# Fitting a minibinder to the glycosyltransferase TuaG

A tyrosine on one strand of TuaG offers a binder both an aromatic ring to lean against and a hydroxyl to hydrogen-bond with. Around it lie hydrophobic strand residues, loops with accessible backbone, and a helix. TuaG, a teichuronic acid biosynthesis glycosyltransferase from Bacillaceae, is the target here, and the binder is a helical protein of 67 residues.

Target sequence: MGPKVSIIIPFYNCAFVDQAIKSALNQTYENVEVIVVDDGSTSHTAKIESFKDKIVYIRKENGGTATAINTGLFTATGEYIAWLSSDDYFVPEKISKQLNFMKQRHIDASFTNFDYINKDNQVLIPWCCKRFSNLEEVYNAYLTYNAINGCTILIKKKIFDEIGIFSPDFRYTHDYEMWFRMLVNGYEIHYYDEALTKFRSHEKSGTSRYQNEMREEMKTIEFHYRPLLQKYISKSQSNPSQD

Starting binder: GITRQEALDVAEAHYQHGGYIFVDVLKKIAERYAEEGDRFELDDEWKERFLLTDDEYNELQEFIERQ

Computed backbone of the complex, before any changes:
């Protein structure tokens, strides 16, 4: 039996949560633990009932997505962590393919490509991420944009013991801050050239107000981390035996 | 094909998920329109909504014209 993978699904009033749970339970990889963290939902909780004997279900007072993910991390018993937004889903071979890639190359963290789908699961835009050839391209992209989609990550749990958990101070950008924190501290995040996550696009309420706060969070993160990342890249290029 | 509302939903989801609209996703939307024999219409409302710089906007307009 291969290493255990914990799939953490933060849940708050999402109509698609049953599809997310089903995709996590139906992975071709057998040694999967599915953890649903209900961040104080008041709707769609009935959709979880048919899965309750197959998942770890935790309900908590609403505190935002970072707090739900952190509760899942504390609960997780897997060697590897993936998370899955409750409005998205994984293809059946996501864990098996991505974990095999990581094990064969002795990689502790990776991300993949993804497709955008609509509310009816139709693919709108396939392969939405740039296809990276190497780590240098990923690091250089991170100097200009958020290149790593958190719903595509597979990562060794032990990394969080070493660098800490997601910061609740970044309500909308906690994953962006985490990936920067990993990169500047020398934790490599490798691109795996497969589209293994379906990312759902649909109407969401309240988006314009949250966009402004999110943009301010990103400016704060970038002001702090981009100079550090640039320094790390320059150091690695001047001392290539360290690559 | 992809409707204008579906294109907006993808752009919004990408913007919210990553915090920026990257030119590459908008190029992929334009390609999807072209597959149907249509032309994606990038206008000032999209420029303002997604905070595109003048350089990004001009790059996208050039890309759309080449489709």
């Amino acid at each position: 039996m291969g290493p255990k993978v914990s799939i953490i699904i933060p849940f708050y009033n999402c109509a698609f949560v049953d599809q997310a749970i089903k995709s996590a339970l139906n992975q071709t990889y057998e040694n999967v633990e599915v953890i649903v963290v209900d961040d104080g939902s008041t709707s769609h909780t009935a959709k979880i009932e048919s899965f309750k004997d197959k998942i770890v279900y935790i309900r908590k007072e609403n505190g935002g997505t970072a707090t739900a993910i952190n509760t899942g991390l504390f609960t997780a018993t897997g060697e590897y962590i993936a998370w899955l937004s409750s409005d998205d889903y994984f293809v059946p071979e996501k864990i098996s393919k991505q974990l095999n890639f990581m094990k064969q190359r002795h990689i502790d963290a990776s991300f993949t490509n993804f497709d955008y789908i609509n509310k009816d699961n139709q693919v709108l835009i396939p392969w939405c991420c740039k296809r990276f050839s190497n780590l240098e391209e990923v690091y250089n992209a991170y100097l200009t944009y958020n290149a790593i989609n958190g719903c595509t990550i597979l990562i060794k749990k032990k990394i969080f013991d070493e660098i800490g958990i997601f910061s609740p101070d970044f309500r909308y950008t906690h994953d962006y801050e985490m990936w920067f924190r990993m990169l500047v501290n020398g934790y490599e995040i490798h691109y795996y050239d497969e589209a293994l996550t379906k990312f759902r696009s649909h109407e969401k309420s309240g988006t314009s107000r949250y966009q402004n706060e999110m943009r301010e969070e990103m400016k704060t993160i970038e002001f702090h981390y981009r100079p550090l990342l640039q320094k790390y890249i320059s150091k690695s290029q001047s001392n290539p035996s360290q690559d | 094909g992809i409707t204008r509302q579906e294109a907006l939903d993808v752009a919004e989801a990408h913007y919210q998920h990553g915090g920026y609209i990257f030119v590459d996703v908008l190029k992929k939307i334009a390609e999807r329109y072209a597959e149907e024999g249509d032309r994606f219409e990038l206008d000032d409302e999209w420029k303002e909504r997604f905070l595109l710089t003048d350089d990004e906007y001009n790059e996208l307009q050039e890309f759309i014209e080449r489709q």

Every structure and outcome below is computed rather than measured. Each round makes replacements in the parent, the best binder so far, and is judged against it.

## Round 1: I2→V + E6→V

This pair underperforms the parent badly in silico. In the parent, both binder residues rest against target L124, and E6, on helix 1, hydrogen-bonds to target N118. Valine is shorter and cannot make that side-chain bond, which may matter, but the variant cannot be placed reliably.

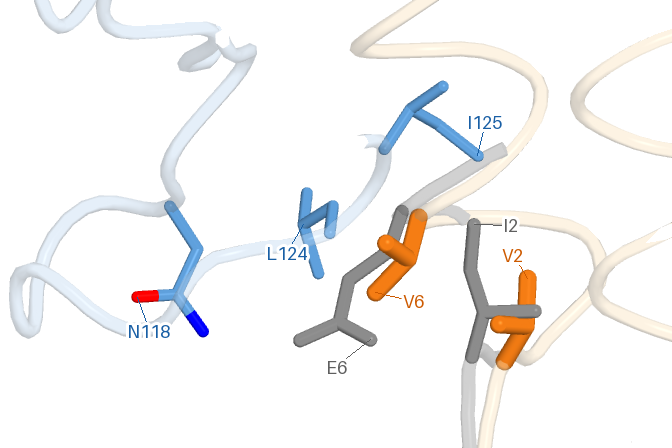
I2→V + E6→V laid onto the parent's pose near target N118, L124 and I125, with old side chains gray, new ones orange and target residues blue. In every panel, a dashed line is a polar contact in that particular model; a bond that most other predictions lack is treated as absent in the text.

## Round 2: A13→V + I21→P

The variant outperforms in silico and becomes the parent. Binder V13 keeps alanine's contact with target S201 and also reaches F199. In the loop after helix 1, P21 meets target Y145, where isoleucine had no stable partner. Added nonpolar contact or a stiffer loop may outweigh lost hydrogen bonds, including those to target Q211 and R215.

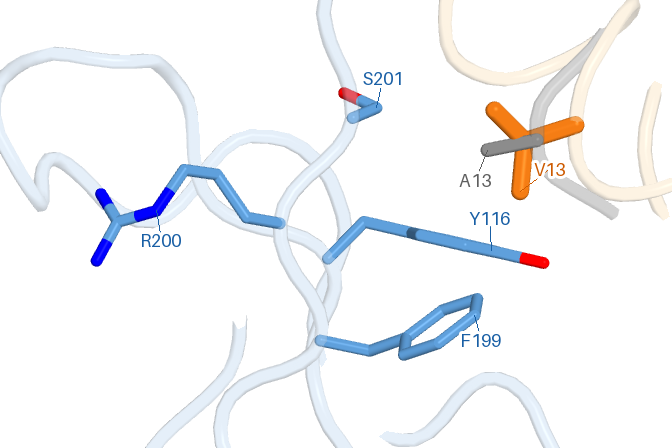
A13→V beside target Y116, F199 and S201.

## Round 3: H14→V + I29→Y

In silico, these replacements underperform by a wide margin. Binder H14 lies against target Y116 and hydrogen-bonds to it, whereas valine only grazes target F114, C128 and N146, and the binder shifts. Binder position 29 still touches target I125, so losing the histidine is the likelier cause.

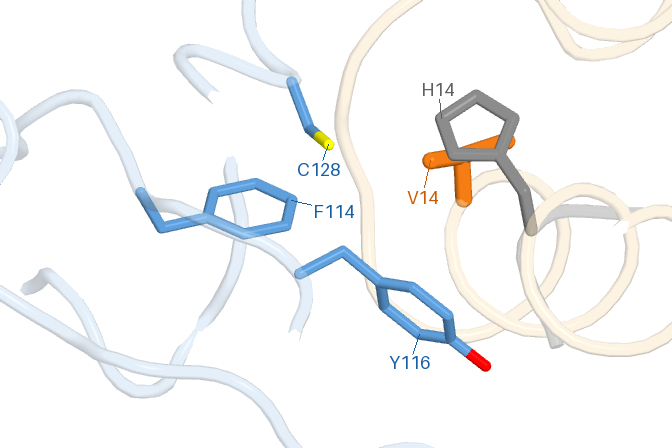
H14→V among target F114, Y116 and C128.

## Round 4: E6→F + D9→T + H17→F

The trio heavily underperforms in silico. In the parent, E6 bonds to target N118, D9 lies along target S201 to E203, and H17 meets target F199 and N146. Phenylalanines may suit these partly polar surroundings poorly, but without a dependable model the cause stays open.

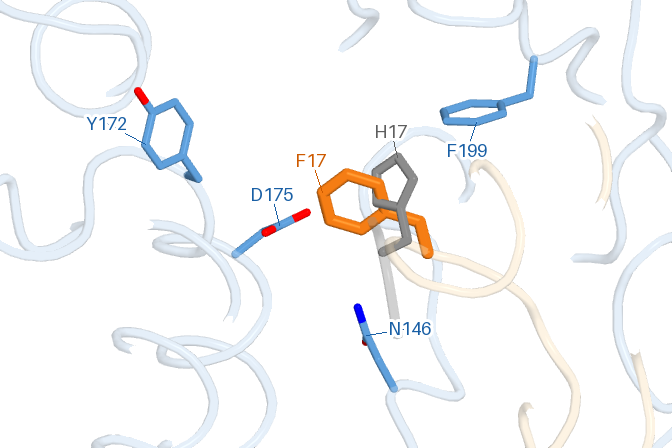
H17→F with target N146, Y172, D175 and F199.

## Round 5: V10→A + R32→F

This variant underperforms severely in silico, and its placement is uncertain. The parent's V10 nestles among target Y116, L124 and I125, while R32, on helix 2, bonds to the target backbone at L124. Alanine would fill less space, and a phenyl ring cannot donate that hydrogen bond.

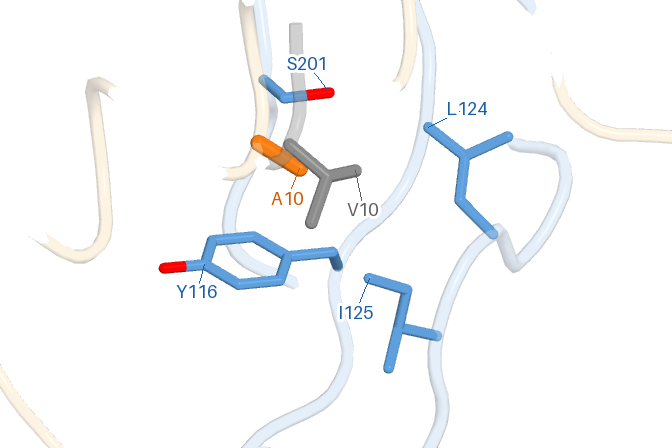
V10→A near target Y116, L124 and I125.

## Round 6: V10→T + R32→I

Changed this way, the same positions again underperform greatly in silico, with no trustworthy binding arrangement. Threonine keeps valine's shape but brings a hydroxyl to a greasy patch, and isoleucine gives up arginine's bond to target L124. Neither this round nor the previous one separates the two positions.

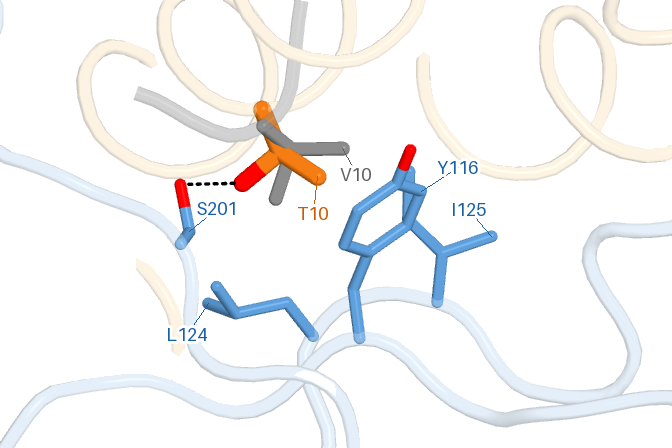
V10→T near target Y116, L124 and I125.

## Round 7: D9→N + Y15→L

The pair outperforms by a large margin in silico and is carried forward. Binder N9 touches target S201, H202 and E203 as aspartate did, but without a negative charge, plausibly easing repulsion from E203. Binder L15 settles against target Q211, which tyrosine only brushed. Binder E12 also regains its bond to Q211, and Q16 bonds to target N146 and Y172. The credit belongs to the pair.

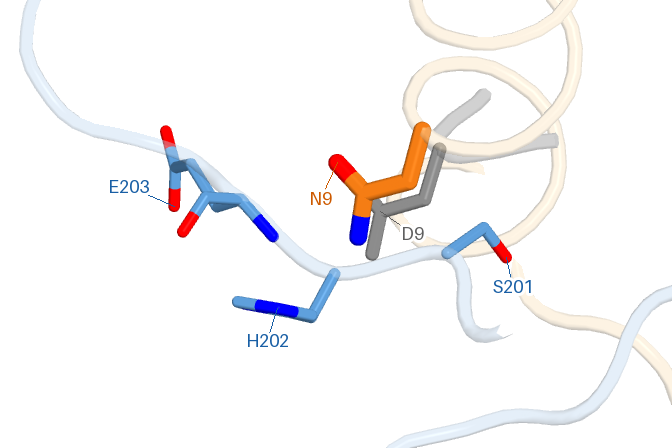
D9→N alongside target S201, H202 and E203.

## Round 8: N9→H + G19→I

Together these sharply underperform the new parent in silico. Binder position 9 loses target H202, and I19 trades glycine's backbone bond with target N146 for contact with F114 and N149. The bonds just gained by binder E12 and Q16 vanish, suggesting that bulk in the loop disturbs the neighbouring helix.

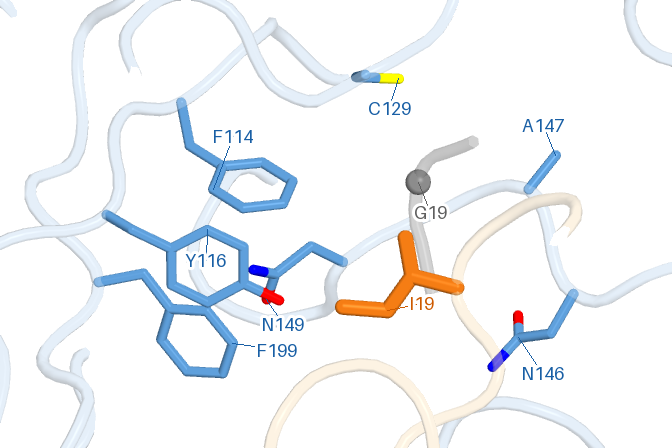
G19→I amid target F114, N146 and N149.

## Round 9: G19→H + R49→L

Here too the variant strongly underperforms in silico. Binder H19 touches target N149, but the backbone link to N146 goes, as do the same E12 and Q16 bonds. Binder R49 only skimmed target Q211 and leucine makes no lasting contact, so suspicion falls mainly on the glycine's removal.

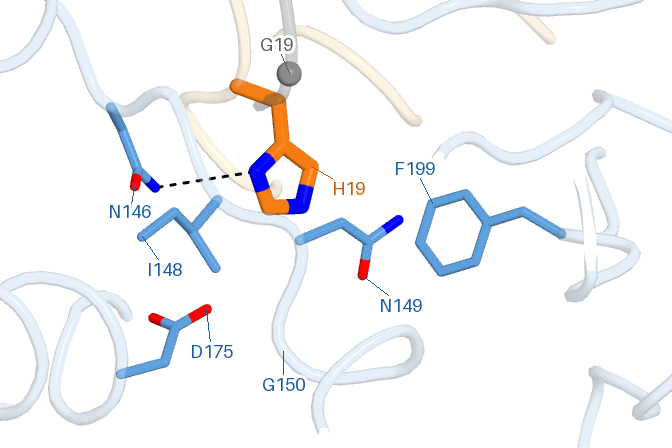
G19→H near target N146, I148 and N149, with the parent laid onto the new pose.

## Round 10: N9→F + V10→Y + I29→M

The parent far outperforms this variant in silico. Both new rings find partners, F9 adding target Y116 and F199, and Y10 adding target I125 and C128. However, binder H14 loses its bond to Y116, E6 loses its bond to target N118, and M29 lets go of I125. The rings may be crowding out more useful polar contacts.

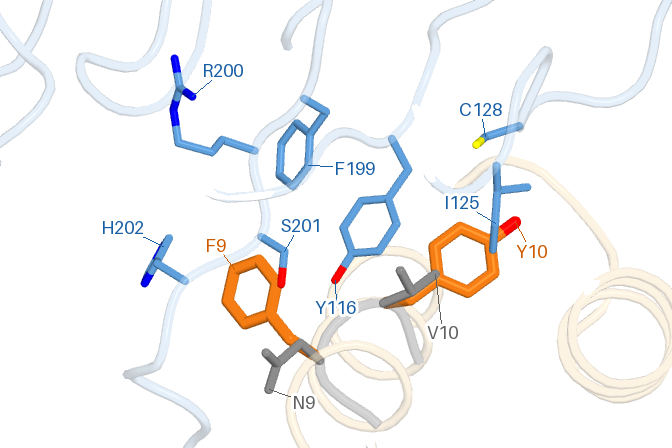
N9→F + V10→Y with target Y116, I125, C128, F199 and S201.

## Round 11: V13→A + L60→V

The result is about level in silico, so the parent stays. Binder A13 makes only glancing contact with target F199 and S201, which valine met more firmly, and binder position 60 has no stable target contact either way. Valine at 13 thus looks dispensable, hinting that proline mattered more in round 2.

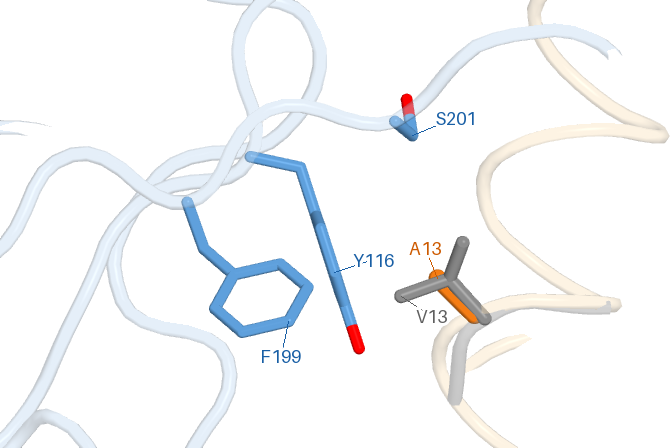
V13→A beside target Y116, F199 and S201.

## Round 12: H17→L + G18→S

These replacements underperform by a long way in silico. Binder L17 keeps target F199 and adds F114 and N149, while S18 bonds to the backbone of target N146, which glycine scarcely touched. Yet binder Q16 and G19 lose their own bonds to N146, and Q16 loses target Y172. The new contacts seem a poor substitute for that network.

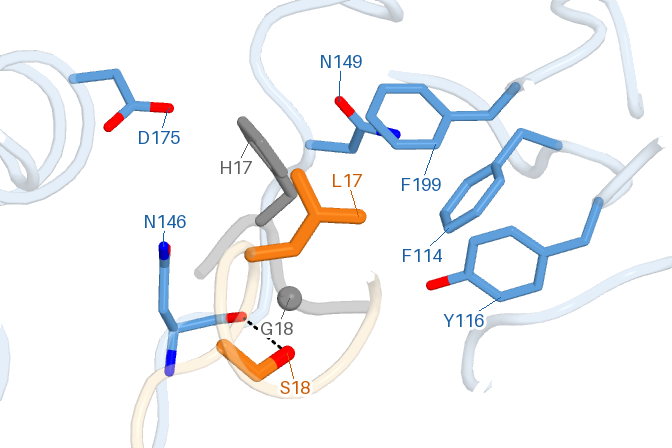
H17→L + G18→S among target F114, N146, N149 and F199.

## Round 13: V13→A + Y20→M + V25→L

This combination outperforms in silico and takes over as parent. Binder M20 keeps tyrosine's backbone bond with target C128 and its contact with C129, though not with K130. On helix 2, L25 reaches C128, where the shorter valine only grazed target Y116. Binder A13 now sits against Y116. Snugger hydrophobic packing around C128 may explain the gain, though no replacement is isolated.

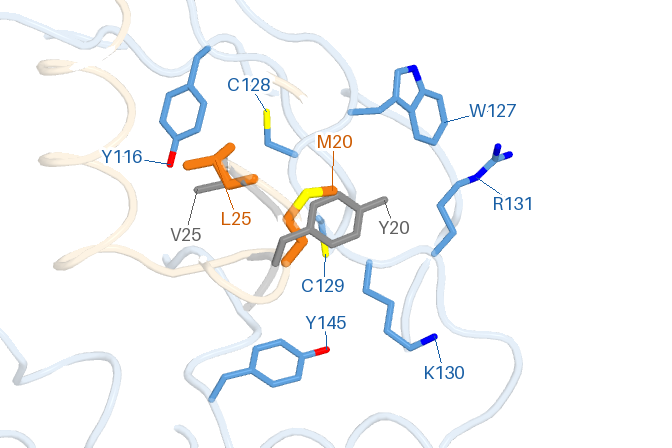
Y20→M + V25→L around target Y116, C128, C129 and K130.

## Round 14: Q5→N + L15→Y + G19→H

In silico, the variant underperforms drastically. Binder N5 loses target E203, and Y15 loses leucine's hold on target Q211, M214 and R215. Binder H19 gains neighbours, including target F114 and I148, but its backbone now pairs with target K130 instead of N146. Once more, a side chain at 19 accompanies loss of the bond between binder E12 and Q211.

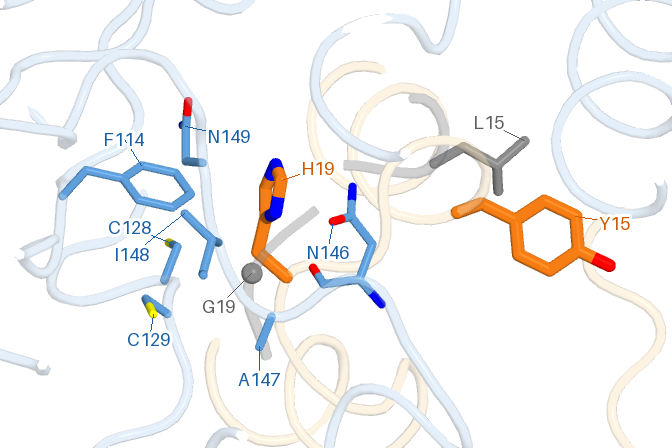
G19→H + L15→Y with target F114, N146, I148 and N149.

## Round 15: E12→W + M20→G

The pair underperforms in silico. Binder W12 spreads across target Y210, Q211, M214 and R215 but forfeits glutamate's hydrogen bond, and binder L15 loses Q211. Binder G20 gives up methionine's packing and switches its backbone bond from target C128 to N146. Either change could be responsible.

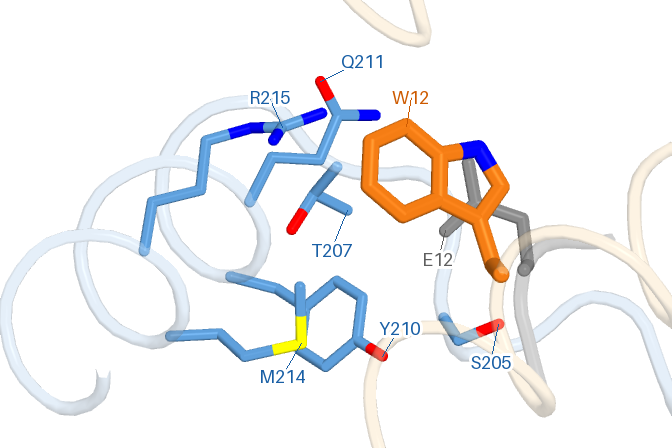
E12→W against target Y210, Q211, M214 and R215.

## Round 16: L15→Y + L25→I

This variant roughly ties in silico and is not kept. Binder Y15 leaves target Q211, lies against M214 and M218 and bonds to R215, while binder I25 keeps target C128 and adds Y116. Lost hydrogen bonds from binder E12 and K28 may offset those gains. Tyrosine's tolerability here points toward the other replacements in round 14.

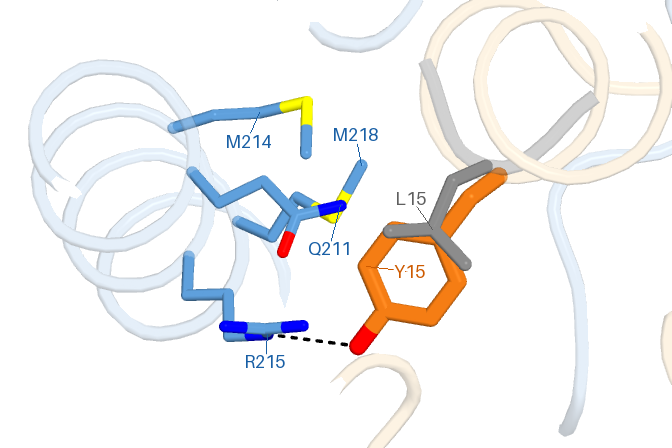
L15→Y facing target Q211, M214, R215 and M218.

## Round 17: Q5→E + E12→Q

Little changes in silico, and the parent stands. Binder Q12 preserves the hydrogen bond to target Q211, suggesting that it needs no charge. Binder E5 puts a negative charge beside target E203, which glutamine touched, without an evident net penalty.

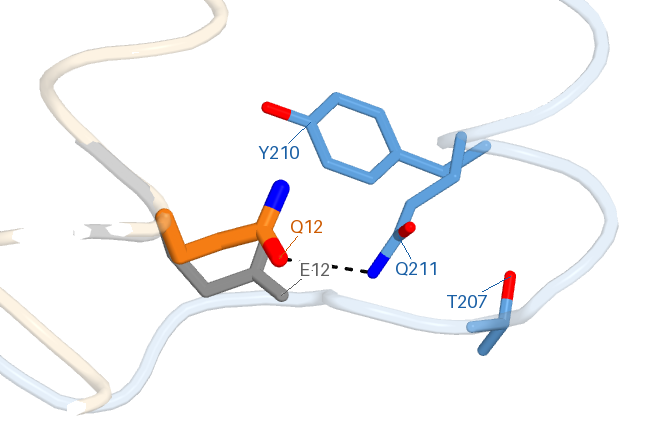
E12→Q next to target T207, Y210 and Q211.

## What the target wants from a binder

The best design is the one from round 13, which far outperforms the start in silico and has a confidently predicted interface. It carries D9→N + Y15→L + Y20→M + I21→P + V25→L.

Final binder: GITRQEALNVAEAHLQHGGMPFVDLLKKIAERYAEEGDRFELDDEWKERFLLTDDEYNELQEFIERQ

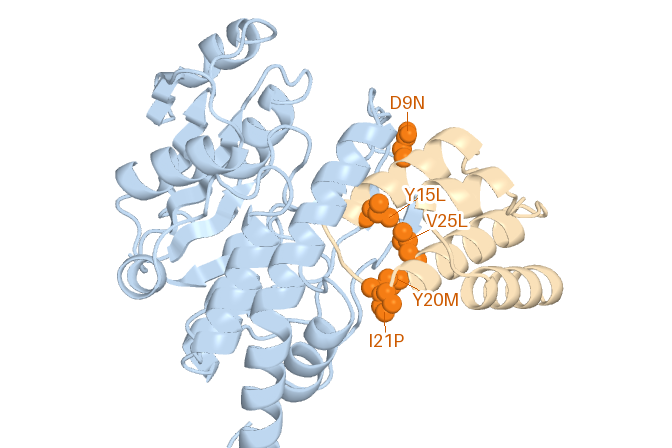
The final complex, with the target pale blue, the binder pale orange and side chains that differ from the start as orange spheres.

Along the target's strands, the predictions favor binder H14 bonded to target Y116, with compact hydrophobic residues nearby: valine at 10 and alanine or valine at 13. Binder I2 and I29 cover the target's L124 and I125 patch, bordered by hydrogen bonds from binder E6, K28 and R32.

Elsewhere on helix 1, they favor neutral asparagine at 9 beside target E203, glutamate or glutamine at 12 for target Q211, and glutamine at 16 for target Y172. Leucine at 15 suits the target helix, and tyrosine can be tolerated. Further along, the preferred binder has H17 against target F199, glycines at 18 and 19 beside target N146, proline at 21 against target Y145, and hydrophobic M20 and L25 around target C128.

The predictions disfavor variants that put bulk at 19, move away from valine at 10, or swap the hydrogen-bonding side chains at 6, 12, 14 and 32 for hydrophobic ones. Because replacements always came in groups, each preference is an inference, but the models repeatedly favor keeping the hydrogen-bond network over adding contact at its expense.